# Side-chain requirements of an antibody Fv against a Bacillus YlbF family regulator

The surface covered by the antibody was a largely helical face of a Bacillus YlbF family regulator, where nonpolar side chains lay among glutamines and glutamates.

Target sequence: MKALLEQGPALETIIRGSREYQLLRKLAAEINADPAARQLIEDFRSIHHLLQEKQIRGENLSPADIQKLQVLESGLMQNPKTASYLQAEEQIFQAIQELNMMLARPMDEIYSGV

Starting Fv: VH: QVQLQESGPGLVKPSETLSLTCTVSGFYLRYYSIHWVRQAPGKGLEWLGVIIPFGWTIYNTPFTSRLTISVDTSKNQFSLKLSSVTAADTAVYYCARSYFTGIGHWGQGTLVTVSS VL: EIVLTQSPDFQSVTPKEKVTITCRASQSVNKNLHWYQQKPDQSPKLLIKHANQLASGIPSRFSGSGSGTDFTLTINSLEAEDAATYYCQQGNNYPVTFGQGTKLEIK

The predicted pose of the binder on its target:
Amino acid sequence: MKALLEQGPALETIIRGSREYQLLRKLAAEINADPAARQLIEDFRSIHHLLQEKQIRGENLSPADIQKLQVLESGLMQNPKTASYLQAEEQIFQAIQELNMMLARPMDEIYSGV
Amino acid sequence: QVQLQESGPGLVKPSETLSLTCTVSGFYLRYYSIHWVRQAPGKGLEWLGVIIPFGWTIYNTPFTSRLTISVDTSKNQFSLKLSSVTAADTAVYYCARSYFTGIGHWGQGTLVTVSS
Amino acid sequence: EIVLTQSPDFQSVTPKEKVTITCRASQSVNKNLHWYQQKPDQSPKLLIKHANQLASGIPSRFSGSGSGTDFTLTINSLEAEDAATYYCQQGNNYPVTFGQGTKLEIK
């Protein structure tokens, strides 16, 4: 397994050099300089943290939680900076998910053969 | 490339449970919701429910007692179960992905006929 | 629940003409109103998101306008391939709802 982990730095370098990562860095600076855009991103992160915490605790979502999420999602997509940021972020995480699925294939093959 | 594919039996008997699977690929599930929408022959679109990030579900009011939507993230699969079906549940069933309320990517749909 | 009412239900149109379809919401949906095209035996296809934003790969002859309760889909120079049923959809409130549809045919 050590040889597998040794590939990690190369993958990190590829991500850091990608067009999507460079765009994220540029947009992060622009968002931080824009109080309205910064607040939208902060609120989005807070509601996602709340959703995750409630799921772990087995709590229910309130109608207020759901409405707050809907309002934030609309605002994020109508702001060009935050919309572009989220789209670029998604592209990177989509690639990571595909890589994870490829790495899991050997184990999936063993499990399907048993 | 974003793909959604519905699958399941095309024929279900009345009073039984309709069970469908939506297999997805080409996107990170963290920010996306999966909707189930159906369309009876010759009719309009009817929203059934959604599963949003972290597995939370929201169902259309008429279906709250009969509908279960779930996810298996290890398989990139979403499931729909609709219990106690009748002929009124005959429809094409779609799964569809939304990003911030816009439902931008739809599966091809699968016809389910409820018949004796 | 928010009811979306489209007008007209049906329209037969000559190619190259301008087509206007309206969608009225029973209460404000702000700009969380989206338009779809559905051809026979096909899935719905997103045309316009958030009232007025053209979806990726959609021809510029399609446009949307409106906010609040009154929305319009416009096809500025109709093509034969635009014969389809068109739906509006709101995402402002759960449950998500669709309009009843507007069928366009080519004369």

All structures and effects were computed, not measured by experiment. Numbering is sequential along each chain; H: and L: mark the heavy and light chains, and unprefixed residues belong to the target. Each mutant was compared with its parent, the best design at that point.

## 1. H:Tyr32→Lys, H:Phe54→Ser and H:Trp56→Lys

Introduced together, H:Tyr32→Lys, H:Phe54→Ser and H:Trp56→Lys severely compromised predicted affinity. In the parent, H:Tyr32 hydrogen-bonded to Glu90, H:Phe54 lay against His48, Leu51 and Gln52, and H:Trp56 covered a patch between Leu51 and Leu61. The mutant could not be placed reliably. Lost aromatic surface was a plausible cause, although no single mutation could be blamed.

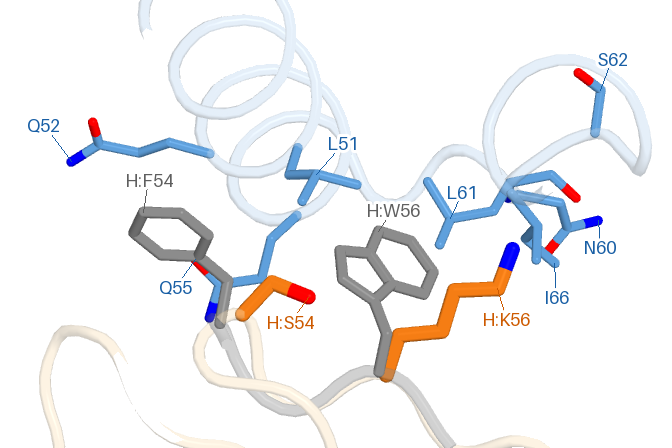
H:Trp56→Lys and H:Phe54→Ser laid onto the parent's pose near Leu51, Gln55 and Leu61, with old side chains gray, new ones orange and target residues blue. In every panel, a dashed line is a polar contact in that particular model; the text goes by what most predictions agree on, which may be fewer bonds.

## 2. H:Phe54→Leu, H:Tyr99→Asn and L:Asn92→Leu

The predicted affinity of the mutant carrying H:Phe54→Leu, H:Tyr99→Asn and L:Asn92→Leu decreased. Rings that had met Leu51 and Met77 were removed, whereas L:Asn92 had bonded to Gln70 through its backbone, which leucine could in principle also do. Without a dependable model of the complex, the cause remained open.

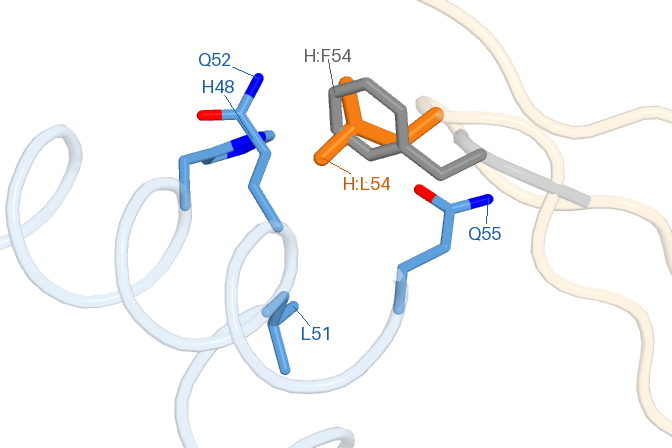
H:Phe54→Leu beside His48, Leu51, Gln52 and Gln55.

## 3. H:Phe100→Asn and L:Gly91→Trp

When H:Phe100→Asn and L:Gly91→Trp were modeled, the complex was destabilized. H:Phe100 had occupied a largely hydrophobic site including Phe44, Leu76, Met77 and Leu86, and the L:Gly91 backbone had bonded to Gln70. A small amide probably suited that site poorly, and tryptophan may have crowded its neighbors, but the mutant's geometry was uncertain.

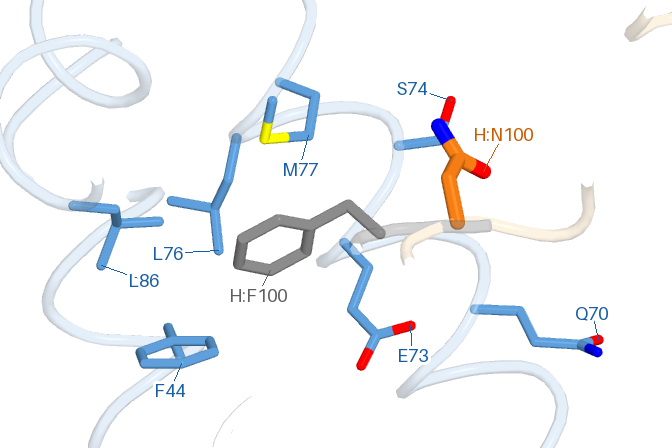
H:Phe100→Asn among Phe44, Glu73, Leu76, Met77 and Leu86.

## 4. H:Trp56→Phe

Upon H:Trp56→Phe, the complex was predicted to form more readily, and this mutant replaced the starting design as parent. Phenylalanine retained Leu51, Lys54, Gln55 and Leu61, giving up Glu59, Asn60 and the hydrogen bond to the Leu51 backbone. Elsewhere, L:Asn92 gained a hydrogen bond to Ser74 while H:Tyr31 lost its bond to Glu89. The smaller ring may have let the Fv settle more comfortably.

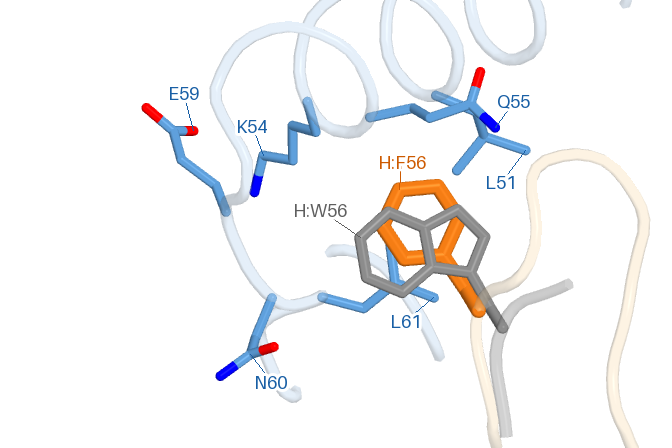
H:Trp56→Phe with Leu51, Lys54, Gln55 and Glu59 to Leu61.

## 5. H:Phe54→Ile, H:Arg97→Tyr and H:Tyr99→Val

H:Phe54→Ile, H:Arg97→Tyr and H:Tyr99→Val were tried together, and modeled binding dropped sharply. H:Arg97 had formed a salt bridge with Glu90 and a hydrogen bond to Gln94, while the replaced rings had rested near Leu51 and Leu86. No trustworthy arrangement emerged, so the lost charge could not be separated from the change to β-branched side chains.

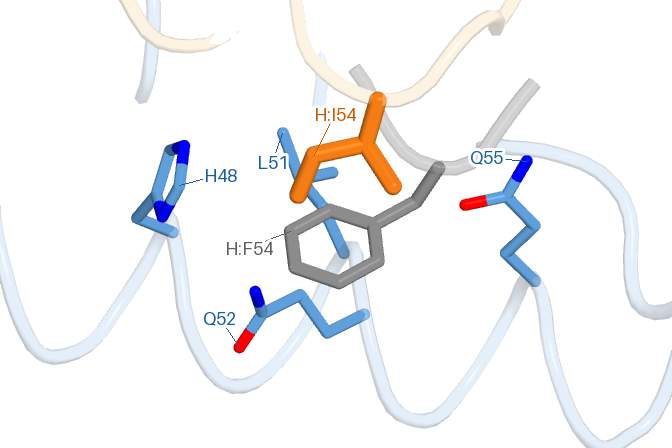
H:Phe54→Ile beside His48, Leu51, Gln52 and Gln55.

## 6. H:Phe54→Tyr and L:Gly91→Tyr

H:Phe54→Tyr and L:Gly91→Tyr were evaluated jointly for their effect on binding, and the prediction was favorable; both were carried forward. H:Tyr54 preserved the contacts of phenylalanine, including a backbone hydrogen bond to Gln55. L:Tyr91 reached Met77, whereas the parent's glycine had no persistent partner. The Fv shifted, restoring the bond between H:Tyr31 and Glu89, so the benefit may have been spread across the interface.

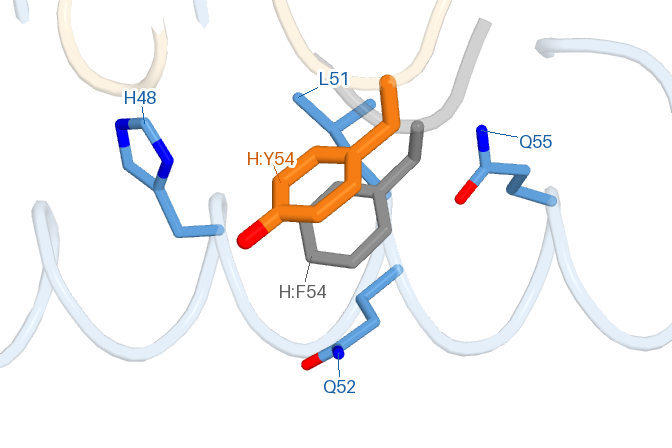
H:Phe54→Tyr beside His48, Leu51, Gln52 and Gln55.

## 7. L:His34→Val

Introduced into the binder, L:His34→Val compromised predicted affinity. Histidine had only grazed Met77, and valine made no lasting contact. H:Tyr99 lost Phe44, while H:Phe100 gained it and lost Leu72, suggesting that the histidine helped position CDR-H3.

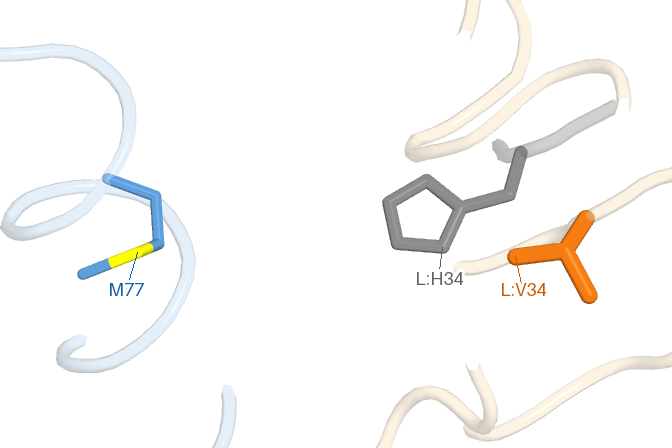
L:His34→Val near Met77.

## 8. H:Tyr31→Leu

The H:Tyr31→Leu mutant's computed affinity decreased. Leucine still met Phe44 and Glu90, but lacked the contact with Phe93 and the hydrogen bond to Glu89. This partly aromatic, partly acidic site apparently suited a ring bearing a hydroxyl.

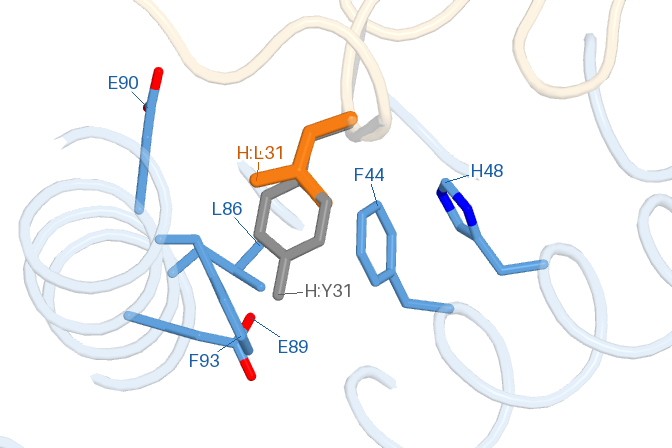
H:Tyr31→Leu among Phe44, Glu89, Glu90 and Phe93.

## 9. H:Tyr99→Phe

When H:Tyr99→Phe was modeled, the stability of the complex was essentially unaffected, and the parent was retained. Either ring lay against Phe44 and Glu73, so the hydroxyl seemed dispensable here, although L:Gln53 lost a hydrogen bond to the Met77 backbone.

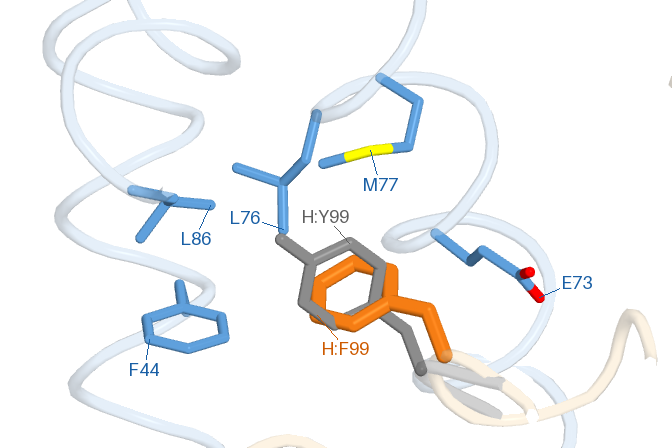
H:Tyr99→Phe near Phe44, Glu73 and Met77.

## 10. H:Tyr28→His and H:Arg30→Ser

Upon H:Tyr28→His and H:Arg30→Ser, the complex was expected to form less readily. H:His28 kept Phe93 and Gln97 and added backbone hydrogen bonds with Glu90 and Gln94. H:Ser30 merely brushed His48, with which arginine had made a backbone hydrogen bond. The added bonds did not yield a net gain, and neither mutation's share was isolated.

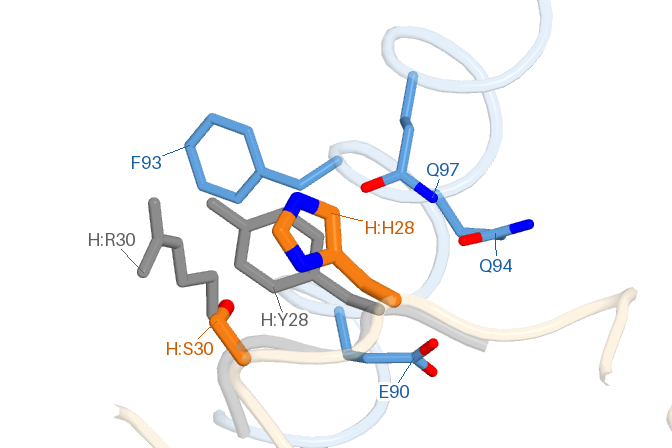
H:Tyr28→His and H:Arg30→Ser with Glu90, Phe93, Gln94 and Gln97.

## 11. L:Tyr91→Phe

L:Tyr91→Phe was tried, and binding dropped in the model. Tyrosine had rested on Met77, whereas phenylalanine only skimmed Glu73. H:Phe100 also lost its backbone hydrogen bond to Glu73. The hydroxyl had shown no bond to the target, but may have oriented the ring and neighboring CDR-H3.

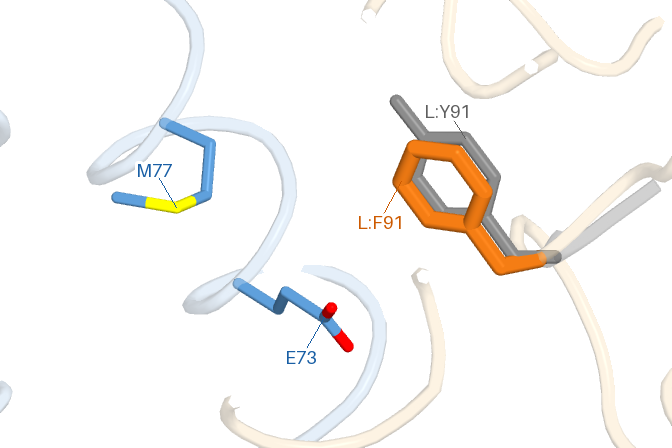
L:Tyr91→Phe near Glu73 and Met77.

## 12. H:Leu29→Asn, H:Tyr32→His and H:Tyr99→Phe

H:Leu29→Asn, H:Tyr32→His and H:Tyr99→Phe were evaluated together, and the computed effect on binding was favorable, making this mutant the parent. H:Asn29 formed a backbone hydrogen bond to Gln97, which leucine had scarcely reached, and H:His32 preserved the bond to Glu90. H:Phe99 left Phe44 and Glu73 for Met77, Leu86, Gln87 and Glu90, and the H:Gly26 backbone engaged Glu98. Because H:Tyr99→Phe alone had been neutral, the gain presumably required at least one accompanying mutation.

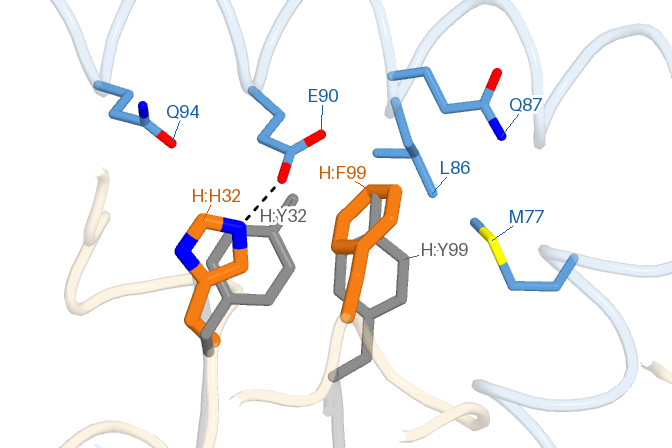
H:Tyr99→Phe and H:Tyr32→His near Met77, Leu86, Gln87 and Glu90, with the old binder laid onto the new pose.

## 13. H:Phe56→Met

Once introduced, H:Phe56→Met greatly compromised predicted affinity. Methionine met the same residues, Leu51, Lys54, Gln55 and Leu61, so local contacts did not explain the loss. Farther away, H:Gly26 lost Glu98 and H:Tyr28 lost Gln94 and Gln97. A rigid ring may have seated the Fv better than a flexible chain.

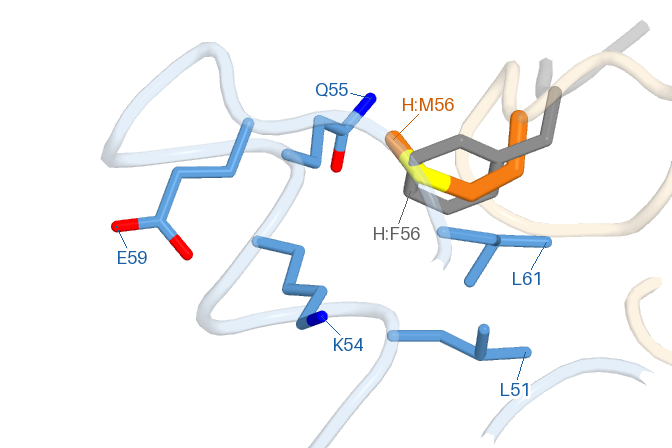
H:Phe56→Met among Leu51, Lys54, Gln55 and Leu61.

## 14. H:Tyr28→Ser

The H:Tyr28→Ser mutant's predicted affinity decreased. Tyrosine had stretched across Phe93, Gln94 and Gln97, while serine had no stable partner, probably being too short to cover this stretch of helix. H:Tyr31 picked up Phe93 but relinquished Leu86.

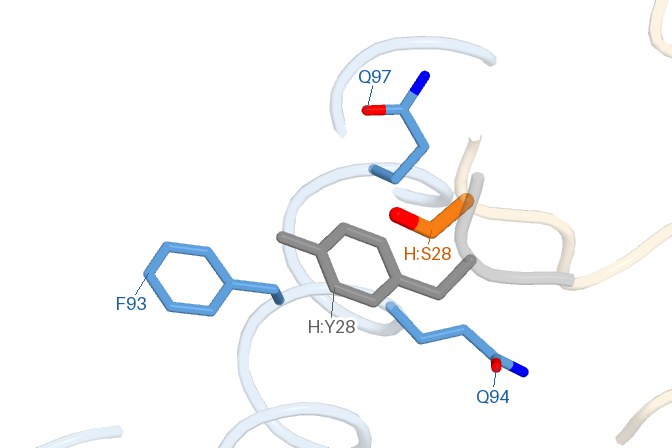
H:Tyr28→Ser beside Phe93, Gln94 and Gln97.

## 15. H:Phe27→Arg

When H:Phe27→Arg was modeled, the complex was destabilized. Arginine exchanged a backbone hydrogen bond to Gln97 for a salt bridge with Glu98, and H:Arg30 paired with Glu90 as the Fv moved. The new ion pairs apparently did not repay the separation of H:Tyr28 from Phe93 and Gln94, and of H:Gly26 from Glu98.

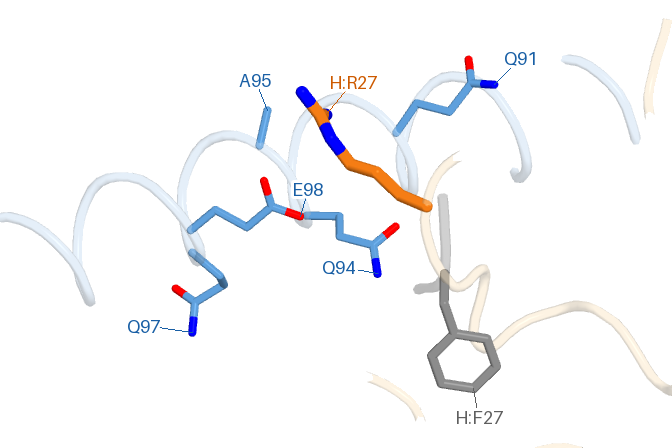
H:Phe27→Arg near Gln94, Gln97 and Glu98.

## 16. H:Arg97→Thr

Upon H:Arg97→Thr, the complex was predicted to form far less readily. Short, uncharged threonine kept neither the salt bridge with Glu90 nor the hydrogen bond to Gln94. Backbone bonds from H:Gly26 to Glu98 and H:Phe27 to Gln97 also disappeared, suggesting that arginine anchored the heavy chain along this helix.

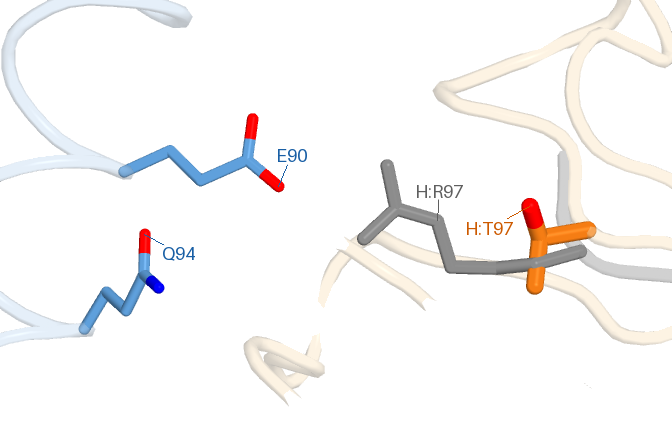
H:Arg97→Thr beside Glu90 and Gln94.

## 17. H:Ile52→Thr

H:Ile52→Thr was tried, and modeled binding fell steeply. Isoleucine had made only marginal contact with Leu61 and Leu69, and threonine made none consistently. H:Pro53 lost His48, and H:Gly26 and H:Asn29 lost their backbone bonds to the target. The isoleucine's role was therefore probably indirect, perhaps bracing CDR-H2.

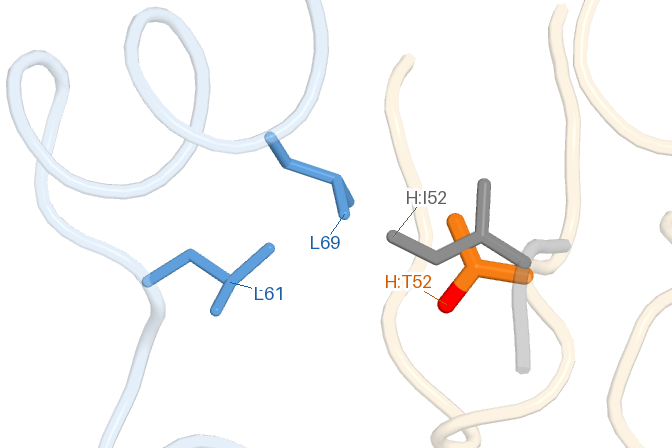
H:Ile52→Thr near Leu61 and Leu69.

## The resulting design and the target's preferences

Mutant 12 was the best design overall, with a confidently modeled interface and far better predicted binding than the starting Fv. It carried H:Leu29→Asn, H:Tyr32→His, H:Phe54→Tyr, H:Trp56→Phe, H:Tyr99→Phe and L:Gly91→Tyr.

Final sequence: VH: QVQLQESGPGLVKPSETLSLTCTVSGFYNRYHSIHWVRQAPGKGLEWLGVIIPYGFTIYNTPFTSRLTISVDTSKNQFSLKLSSVTAADTAVYYCARSFFTGIGHWGQGTLVTVSS VL: EIVLTQSPDFQSVTPKEKVTITCRASQSVNKNLHWYQQKPDQSPKLLIKHANQLASGIPSRFSGSGSGTDFTLTINSLEAEDAATYYCQQYNNYPVTFGQGTKLEIK

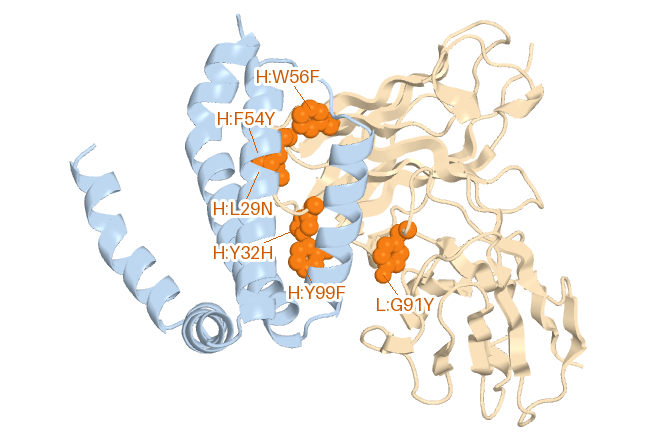
The final complex, with the target pale blue, the binder pale orange and side chains differing from the start as orange spheres.

The predictions favored an aromatic heavy-chain surface: H:Tyr54 and H:Phe56 around Leu51, H:Phe99 and H:Phe100 around Met77 and Leu86, and H:Tyr28 over Phe93. Larger was not always better, since phenylalanine surpassed tryptophan at H:56. The favored polar partners were H:Tyr31 for Glu89, a positive H:Arg97 and a hydrogen-bonding ring at H:32 for Glu90, and the CDR-H1 backbone for Gln97 and Glu98.

The models also favored keeping H:Ile52, L:His34 and L:Tyr91 despite their sparse direct contacts. They disfavored replacing interface rings with small or aliphatic side chains, removing the charge at H:97, and adding salt bridges at the expense of established packing.